Designing a minibinder against a rosid DUF4219 domain-containing protein

Target sequence: MANTIQPSSIPIPIFNGKNYDFWSTKMKIYFTFQDLWDMIEERFSTPEDTSSLTSAQKKELKENKQKNSKTLFILQQVVIDTIFLRIMGATTTKEAWTTVQEDFKGSEKVRAVK

Starting binder sequence: DREKKDIIDALKKIVKSLKKLRKNPGKESAKSDFMISLDDLTDAFDAFPGKTDDAEDALHDVFEWAYLFAKTRDESYFKAFLKYVAKFLDELD

Modelled complex:
Amino acid sequence: MANTIQPSSIPIPIFNGKNYDFWSTKMKIYFTFQDLWDMIEERFSTPEDTSSLTSAQKKELKENKQKNSKTLFILQQVVIDTIFLRIMGATTTKEAWTTVQEDFKGSEKVRAVK
Amino acid sequence: DREKKDIIDALKKIVKSLKKLRKNPGKESAKSDFMISLDDLTDAFDAFPGKTDDAEDALHDVFEWAYLFAKTRDESYFKAFLKYVAKFLDELD
């Protein structure tokens, strides 16, 4: 069945653990072009109890969960295996992004300082 | 000096694709060309001998201004992008 949504021909920046600052900016641009950067910039929260939400609130929650899953999947596909292992337990894109950022941001500058 | 020519060629493609995005922000081919050109630029920079921290910092600024222009289409960011391209090229000498 060839009716799957064709997302984009825009190439996705690959992260191999080097040049984090250049990669993160390219990835920021990519997510911005895909209208996905909000999953990282903004706080996406899932309420503990959904039984009191209105139908409109439930729909919005579902759409945000789907958007987060898409964005998280993309991030997981563009990192090498050793980095994937660090983020495979993340349930939100912001969590995964923050893990990569904390592990790699400034690593080149820290080496230069020493 | 092949490495500097590759950098300049990538910068020219970035400018061309940003001008297309200014006209039509949703143009997929311009978005694709822009992302490819960023990769070409970092590849050429990685291969460039004797690059300094100042050149690397200037290149990060080039990327940030290009991102801000692509996101907002505010002409002040395009002017800053061009200014920092010139600063980056000066840092390569």
């Amino acid at each position: 069945m060839a009716n799957t949504i064709q997302p984009s021909s825009i190439p996705i920046p690959i992260f191999n653990g080097k040049n984090y600052d250049f990669w993160s900016t390219k990835m920021k641009i990519y997510f911005t072009f895909q209208d996905l950067w909000d999953m990282i910039e903004e706080r996406f929260s899932t309420p503990e109890d959904t039984s009191s939400l209105t139908s409109a609130q439930k729909k919005e929650l579902k759409e945000n969960k789907q958007k987060n899953s898409k964005t998280l999947f993309i991030l997981q596909q563009v990192v090498i295996d050793t980095i994937f292992l660090r983020i495979m337990g993340a349930t939100t894109t912001k969590e995964a992004w923050t893990t990569v950022q904390e592990d790699f941001k400034g690593s080149e500058k820290v080496r230069a300082v020493k | 000096d092949r490495e500097k020519k590759d950098i300049i060629d990538a910068l020219k493609k970035i400018v061309k694709s940003l001008k297309k995005l200014r006209k039509n922000p949703g143009k997929e081919s311009a978005k694709s060309d822009f992302m490819i050109s960023l990769d070409d630029l970092t590849d050429a920079f990685d291969a460039f001998p004797g690059k300094t921290d100042d050149a690397e910092d200037a290149l990060h600024d080039v990327f940030e201004w290009a991102y801000l222009f692509a996101k907002t289409r505010d002409e002040s960011y395009f002017k800053a992008f061009l200014k920092y391209v010139a600063k980056f090229l000066d840092e390569l000498d």

All structures and outcomes here are computer predictions, and none has been checked by experiment.

What does p.Lys31Leu + p.Phe63Val + p.Tyr67Val do to the starting binder, our first template? The design ranks far lower, and it cannot be reliably placed on the target. In the template, Lys31 on helix 2 rests against target Ile10 and Phe33, while the two rings on helix 3 cover target Phe22, Thr25, Lys26, Lys28 and Ile29. Valines may be too short for that surface, but the swaps cannot be judged separately.

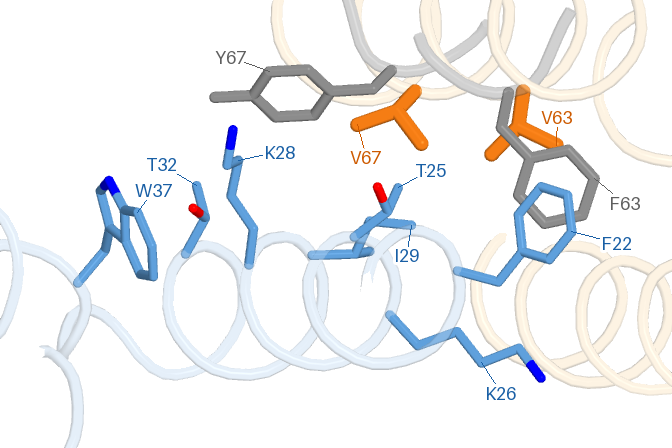
The swaps p.Tyr67Val + p.Phe63Val near target Phe22, Lys26 and Ile29, with old side chains gray, new ones orange and target residues blue. Each close-up shows one of several predicted models, with close polar atoms joined by dashes; the description keeps to bonds found in a majority of the models.

How does p.Met35Ile, on helix 2, fare? It is expected to hurt. Isoleucine keeps methionine's contacts with target Ile10, Tyr30 and Phe33 but gives up Pro11, Pro13, Lys26 and Ile29. This largely hydrophobic site seems to need a long, flexible side chain.

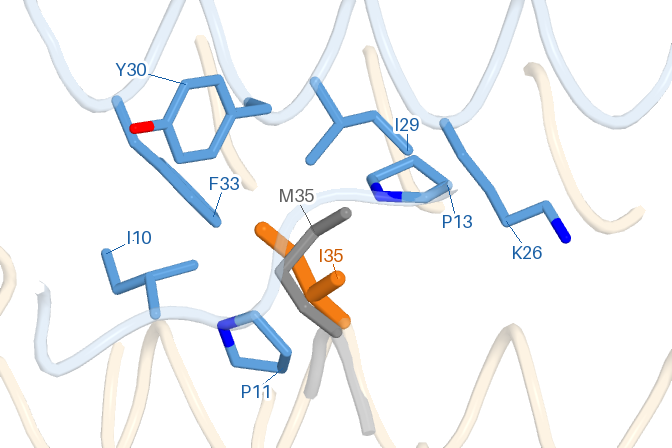
The swap p.Met35Ile among target Ile10, Pro13, Tyr30 and Phe33.

What about p.Ile36Leu + p.Phe63Met + p.Glu64Thr? The ranking hardly moves, and the template stays. Binder Leu36 still meets target Pro11, and Met63 reaches target Phe22, Thr25 and Lys26 as the ring does. Position 64 loses its salt bridge to target Lys28, perhaps offset by a new hydrogen bond from binder His60 to target Thr25.

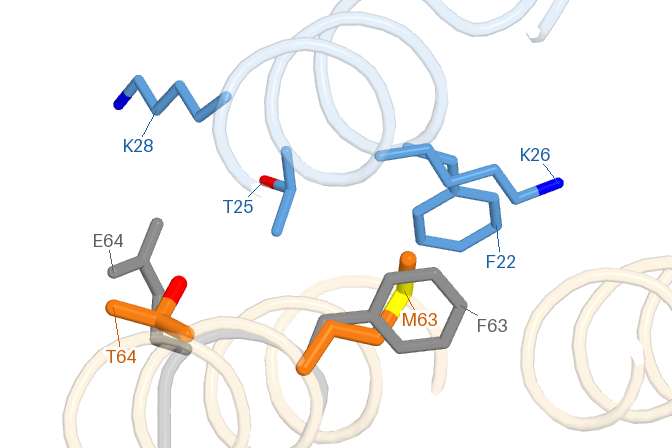
The swaps p.Phe63Met + p.Glu64Thr beside target Phe22, Thr25, Lys26 and Lys28.

Does p.Thr42Leu, on helix 2, make a difference? Yes, the modelled interaction gets weaker. Leucine still touches target Phe22, but it lacks threonine's hydroxyl, and both the hydrogen bond and the packing with target Lys26 disappear. Binder Leu38 also loses that lysine, so a small polar residue probably fits better at 42.

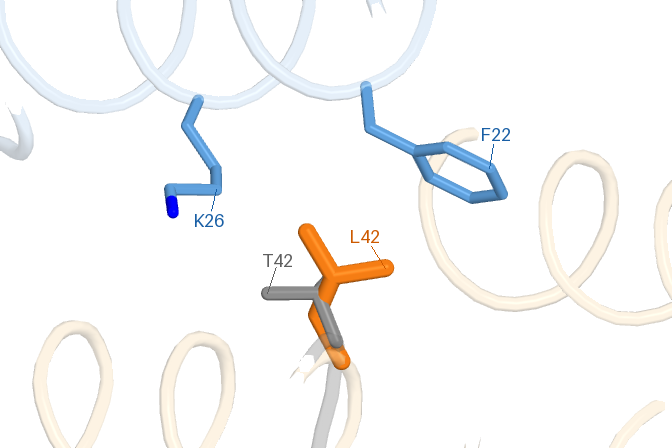
The swap p.Thr42Leu beside target Phe22 and Lys26.

Where does p.Ser32Phe + p.Thr42Phe + p.Leu59Trp rank? Far lower, with no dependable bound arrangement. The template's Ser32 lies against target Ile10, and its Thr42 and Leu59 against target Phe22. Large rings may crowd these sites, and phenylalanine cannot keep the hydrogen bond to target Lys26.

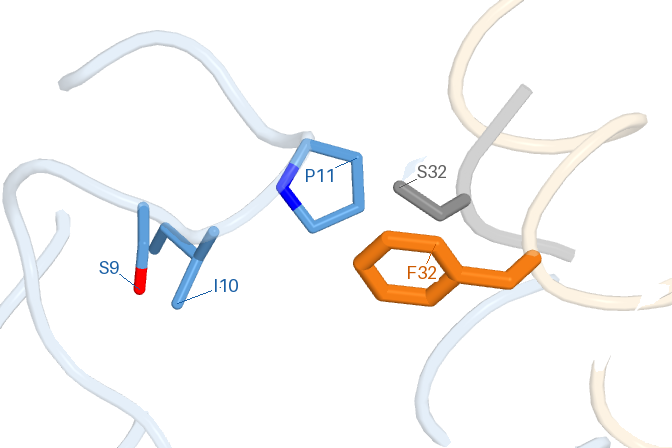
The swap p.Ser32Phe near target Ser9, Ile10 and Pro11.

What happens with p.Tyr67Phe, on helix 3? It is predicted to be helpful, and this design becomes the template. The ring keeps target Lys28 and Ile29 and now also meets Trp37, suggesting that it settles better against nonpolar neighbours without its hydroxyl. Binder Glu64 gains packing with target Thr25, although binder Ala70 eases away from target Phe33.

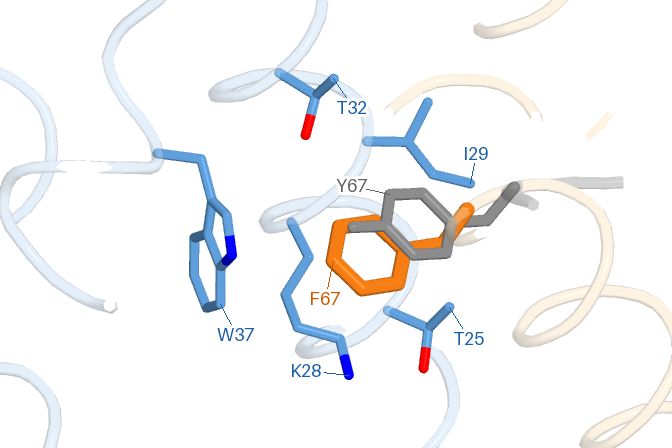
The swap p.Tyr67Phe with target Lys28, Ile29 and Trp37.

How does p.Phe34Leu + p.Phe63Leu + p.Phe67Met compare with this template? It ranks lower. Each ring removed costs a contact: position 34 loses target Ile29, 63 loses target Lys26, and 67 trades target Trp37 for Thr25. The salt bridge from binder Glu64 to target Lys28 also goes, so the cost may be shared.

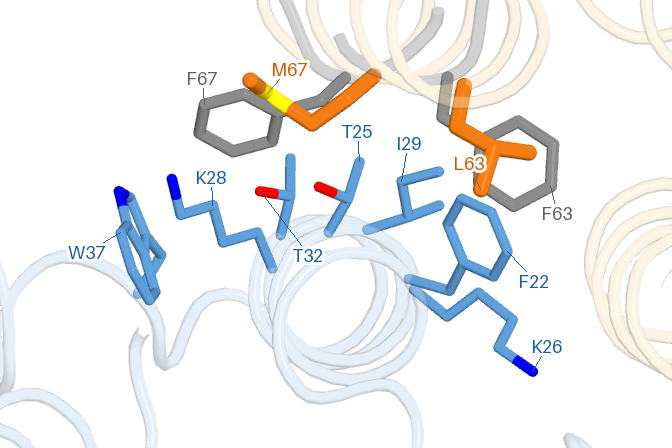
The swaps p.Phe67Met + p.Phe63Leu near target Thr25, Lys26 and Trp37.

What comes of p.Met35Glu + p.Thr42Leu + p.Asp46Thr, all on helix 2? The modelled interaction gets much weaker, and the binder's placement becomes uncertain. Putting a charge where methionine nestles among target Ile10, Tyr30 and Phe33 is a likely cause, on top of the already unfavorable Leu42. Binder Asp46 only grazes target Asn19 in the template.

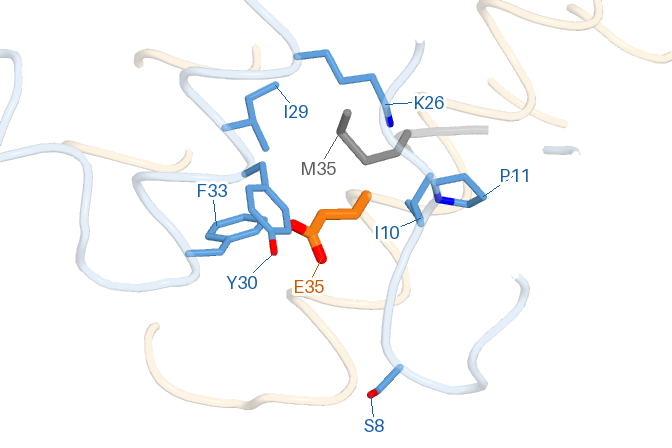
The swap p.Met35Glu among target Ile10, Ile29, Tyr30 and Phe33.

And p.Phe34Tyr + p.Glu56Asp + p.Phe67Leu? Together they are expected to hurt. Binder Tyr34 keeps target Ile29 and Phe33, but the shorter Asp56 scarcely reaches target Phe22, and Leu67 misses target Trp37. Binder Leu21 and Lys31 also lose, respectively, packing and a backbone hydrogen bond with target Phe33. Any of these losses could contribute.

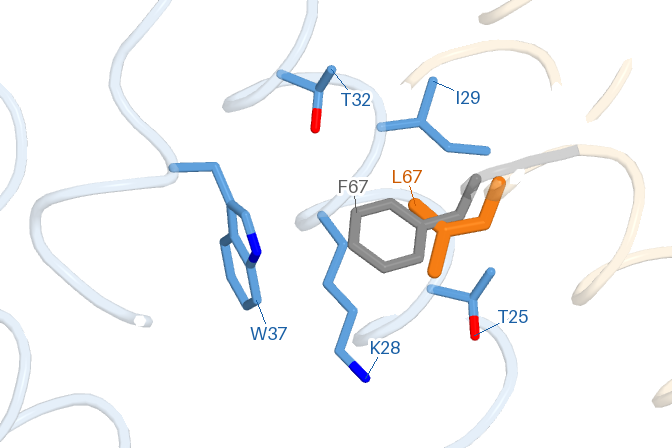
The swap p.Phe67Leu near target Lys28, Ile29 and Trp37.

What is the effect of p.Phe63Lys? It is predicted to be very harmful, leaving no trustworthy model of the complex. The template's ring lies across target Phe22, Thr25 and Lys26. Lysine would plausibly bury a positive charge there, right beside another one.

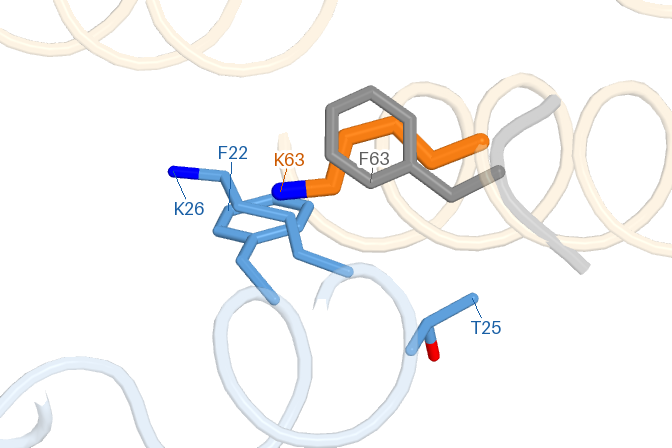
The swap p.Phe63Lys, overlaid on the template's pose, with target Phe22, Thr25 and Lys26.

How does p.Lys31Pro + p.Met35Phe + p.Glu64Met turn out? This design ranks far lower, and its contacts are too uncertain to read. Proline may distort helix 2 near target Phe33, a rigid ring may not fit methionine's site, and Met64 cannot form a salt bridge with target Lys28.

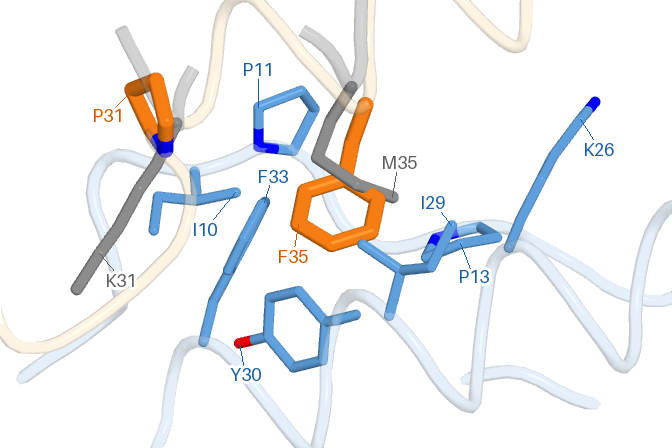
The swaps p.Met35Phe + p.Lys31Pro, overlaid on the template's pose, with target Ile10, Tyr30 and Phe33.

What does p.Lys31Tyr do? This swap alone is expected to hurt greatly, and no convincing complex emerges. The template's lysine lies along target Ile10 and Phe33 and hydrogen-bonds to the backbone of Phe33. A stiff ring probably cannot copy that pairing of a slender stem with a polar tip.

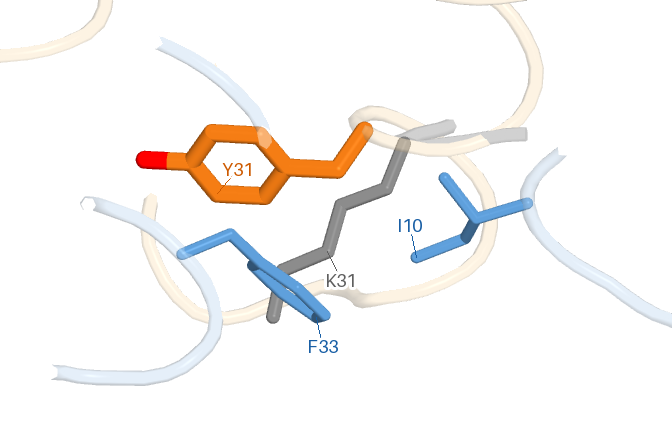
The swap p.Lys31Tyr beside target Ile10 and Phe33.

Where does p.Asp6Asn + p.His60Leu + p.Glu64Ile land? Lower than the template. Position 6, on helix 1, has no lasting target contact either way, and Leu60 adds target Phe22 to histidine's contact with Asp21. Binder Ile64 forfeits the hydrogen bond to target Thr25 and the salt bridge to Lys28. That makes it a suspect, though the earlier design with Thr64 tolerates losing the bridge.

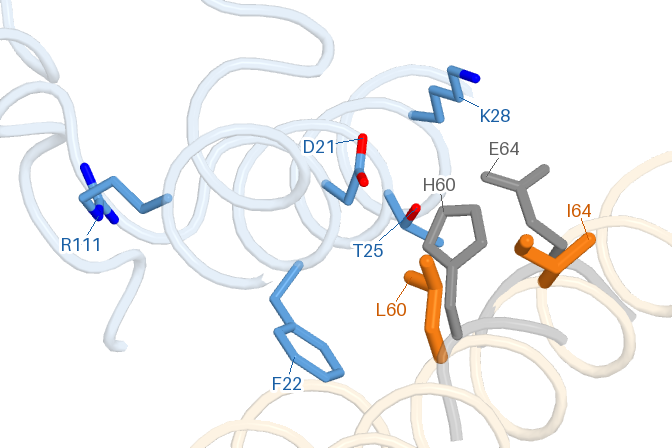
The swaps p.His60Leu + p.Glu64Ile near target Asp21, Phe22, Thr25 and Lys28.

What follows from p.Leu21Val + p.Glu28Thr + p.Met35Val? The modelled interaction gets far weaker. Binder Val21 retains target Phe33, and position 28 stays at the fringe, but Val35 holds only target Ile10 and Phe33. As with isoleucine, an underfilled site is a likely explanation, although the other swaps may add to it.

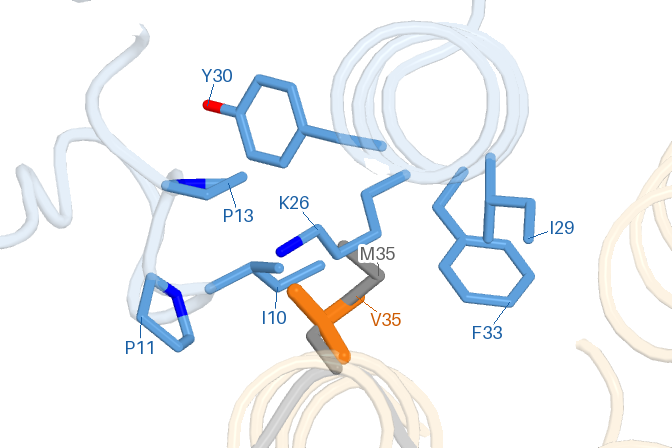
The swap p.Met35Val among target Ile10, Pro13, Tyr30 and Phe33.

Does p.Ser32Ala change anything? It is predicted to be harmless but brings no gain, so it is not kept. In this template serine only brushes the target loop at Ser9, Ile10 and Pro11, while alanine rests on Ile10. Either small residue seems acceptable.

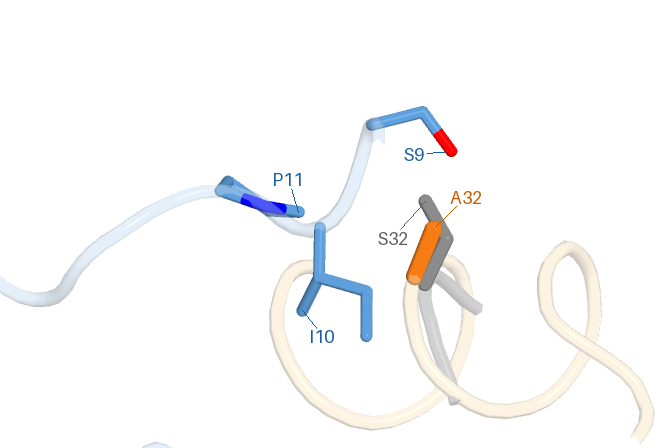
The swap p.Ser32Ala beside target Ser9, Ile10 and Pro11.

How about p.Asp57Asn + p.Phe63Val + p.Lys71Arg, along helix 3? The combination is predicted to be harmful. Binder Val63 keeps only target Thr25, losing Phe22 and Lys26. Position 57 drops its salt bridge to target Lys109, and 71 exchanges one with target Glu41 for packing against Trp37. Lost packing and lost charge pairs may both matter.

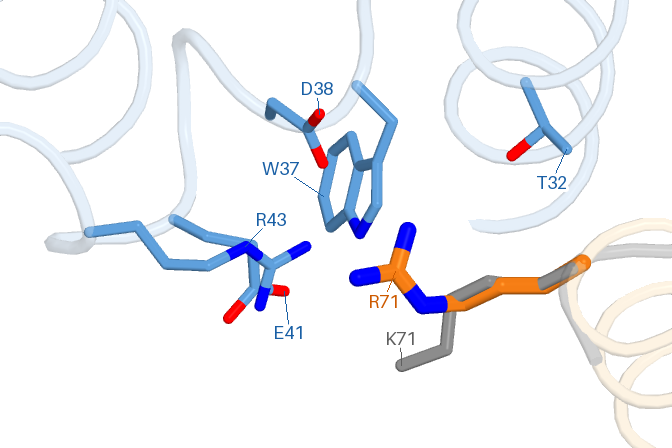
The swap p.Lys71Arg near target Trp37 and Glu41.

What does p.His60Leu do by itself? The design ranks about level, and the template is unchanged. Leucine again adds target Phe22, while binder Glu64 lets go of target Thr25, possibly an even trade. This suggests that the earlier design with Leu60 suffers from its accompanying swaps, most plausibly p.Glu64Ile.

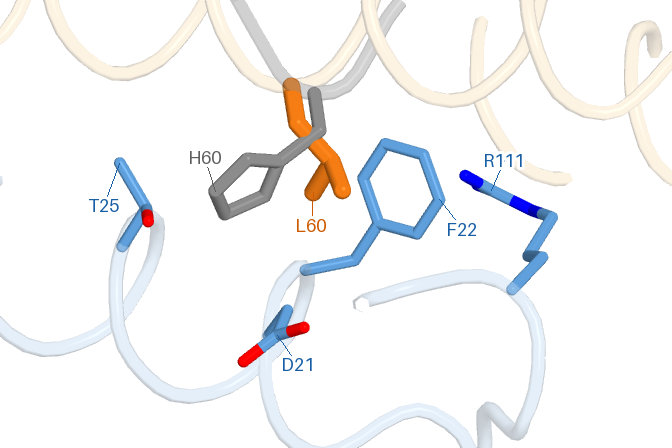
The swap p.His60Leu with target Asp21, Phe22 and Thr25.

And what of p.Ile36Arg + p.His60Leu + p.Ala70Val? The modelled interaction gets stronger, making this the new template. Where alanine only skims target Thr32 and Phe33, Val70 on helix 3 sits against both and against Ile29. Binder Leu60 adds target Phe22, while Arg36 largely withdraws from target Pro11. Since Leu60 alone is neutral, fuller packing by valine is an appealing explanation, but no design isolates it.

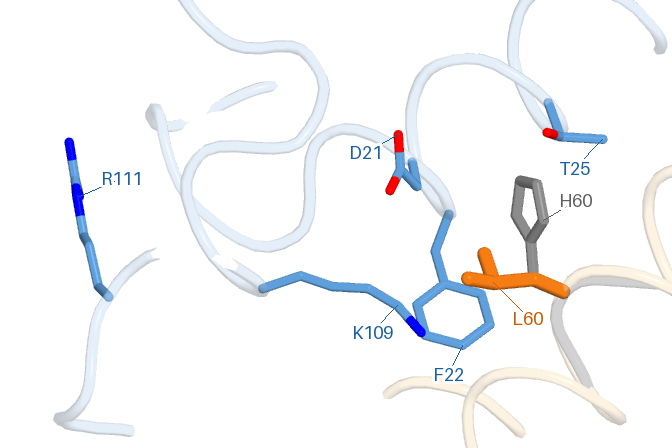
The swap p.His60Leu near target Asp21, Phe22, Thr25 and Lys109.

Does p.Asp57Glu matter? It leaves the ranking about the same and is not carried forward. In this template, neither acid at this helix 3 position keeps a consistent hold on the target, which fits the lack of effect.

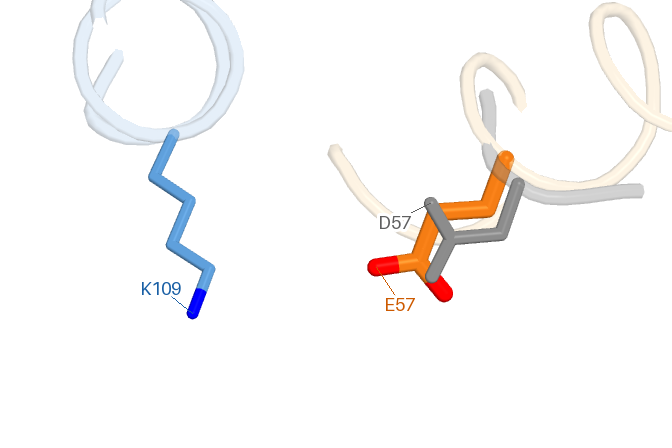
The swap p.Asp57Glu with target Lys109.

The best design overall carries p.Ile36Arg + p.His60Leu + p.Tyr67Phe + p.Ala70Val. It ranks far higher than the start, and its interface is predicted with confidence.

Final binder sequence: DREKKDIIDALKKIVKSLKKLRKNPGKESAKSDFMRSLDDLTDAFDAFPGKTDDAEDALLDVFEWAFLFVKTRDESYFKAFLKYVAKFLDELD

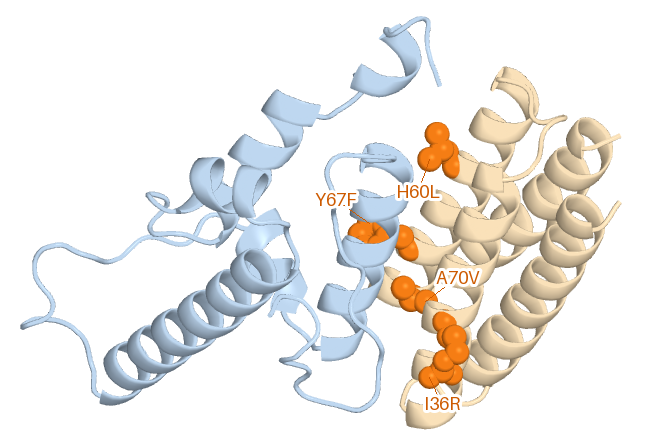
The whole final complex, with the target pale blue, the binder pale orange and side chains that differ from the start as orange spheres.

Against this target, the predictions favor closely fitted hydrophobic side chains on binder helices 2 and 3. Position 35 does best with methionine, reaching among target Ile10, Pro13, Ile29, Tyr30 and Phe33, with binder Phe34 alongside. Position 63 calls for phenylalanine, or perhaps methionine, to span target Phe22, Thr25 and Lys26, and position 67 for phenylalanine, which reaches target Trp37. Binder Val70, Leu60 and Arg36 are favored as a group.

Around that core, the favored design keeps polar anchors: binder Lys31 to the backbone of target Phe33, binder Asp39 and Thr42 to target Lys26, binder Glu64 to target Thr25 and Lys28, and binder Lys71 to target Glu41. Conservative swaps are tolerated at 32 and 57. The predictions argue against short branched residues at 35, lysine at 63, tyrosine at 31 and leucine at 42. Less directly, from combined swaps, they also discourage charge at 35, smaller aliphatic residues at 63 and 67, and large rings placed together at 32, 42 and 59.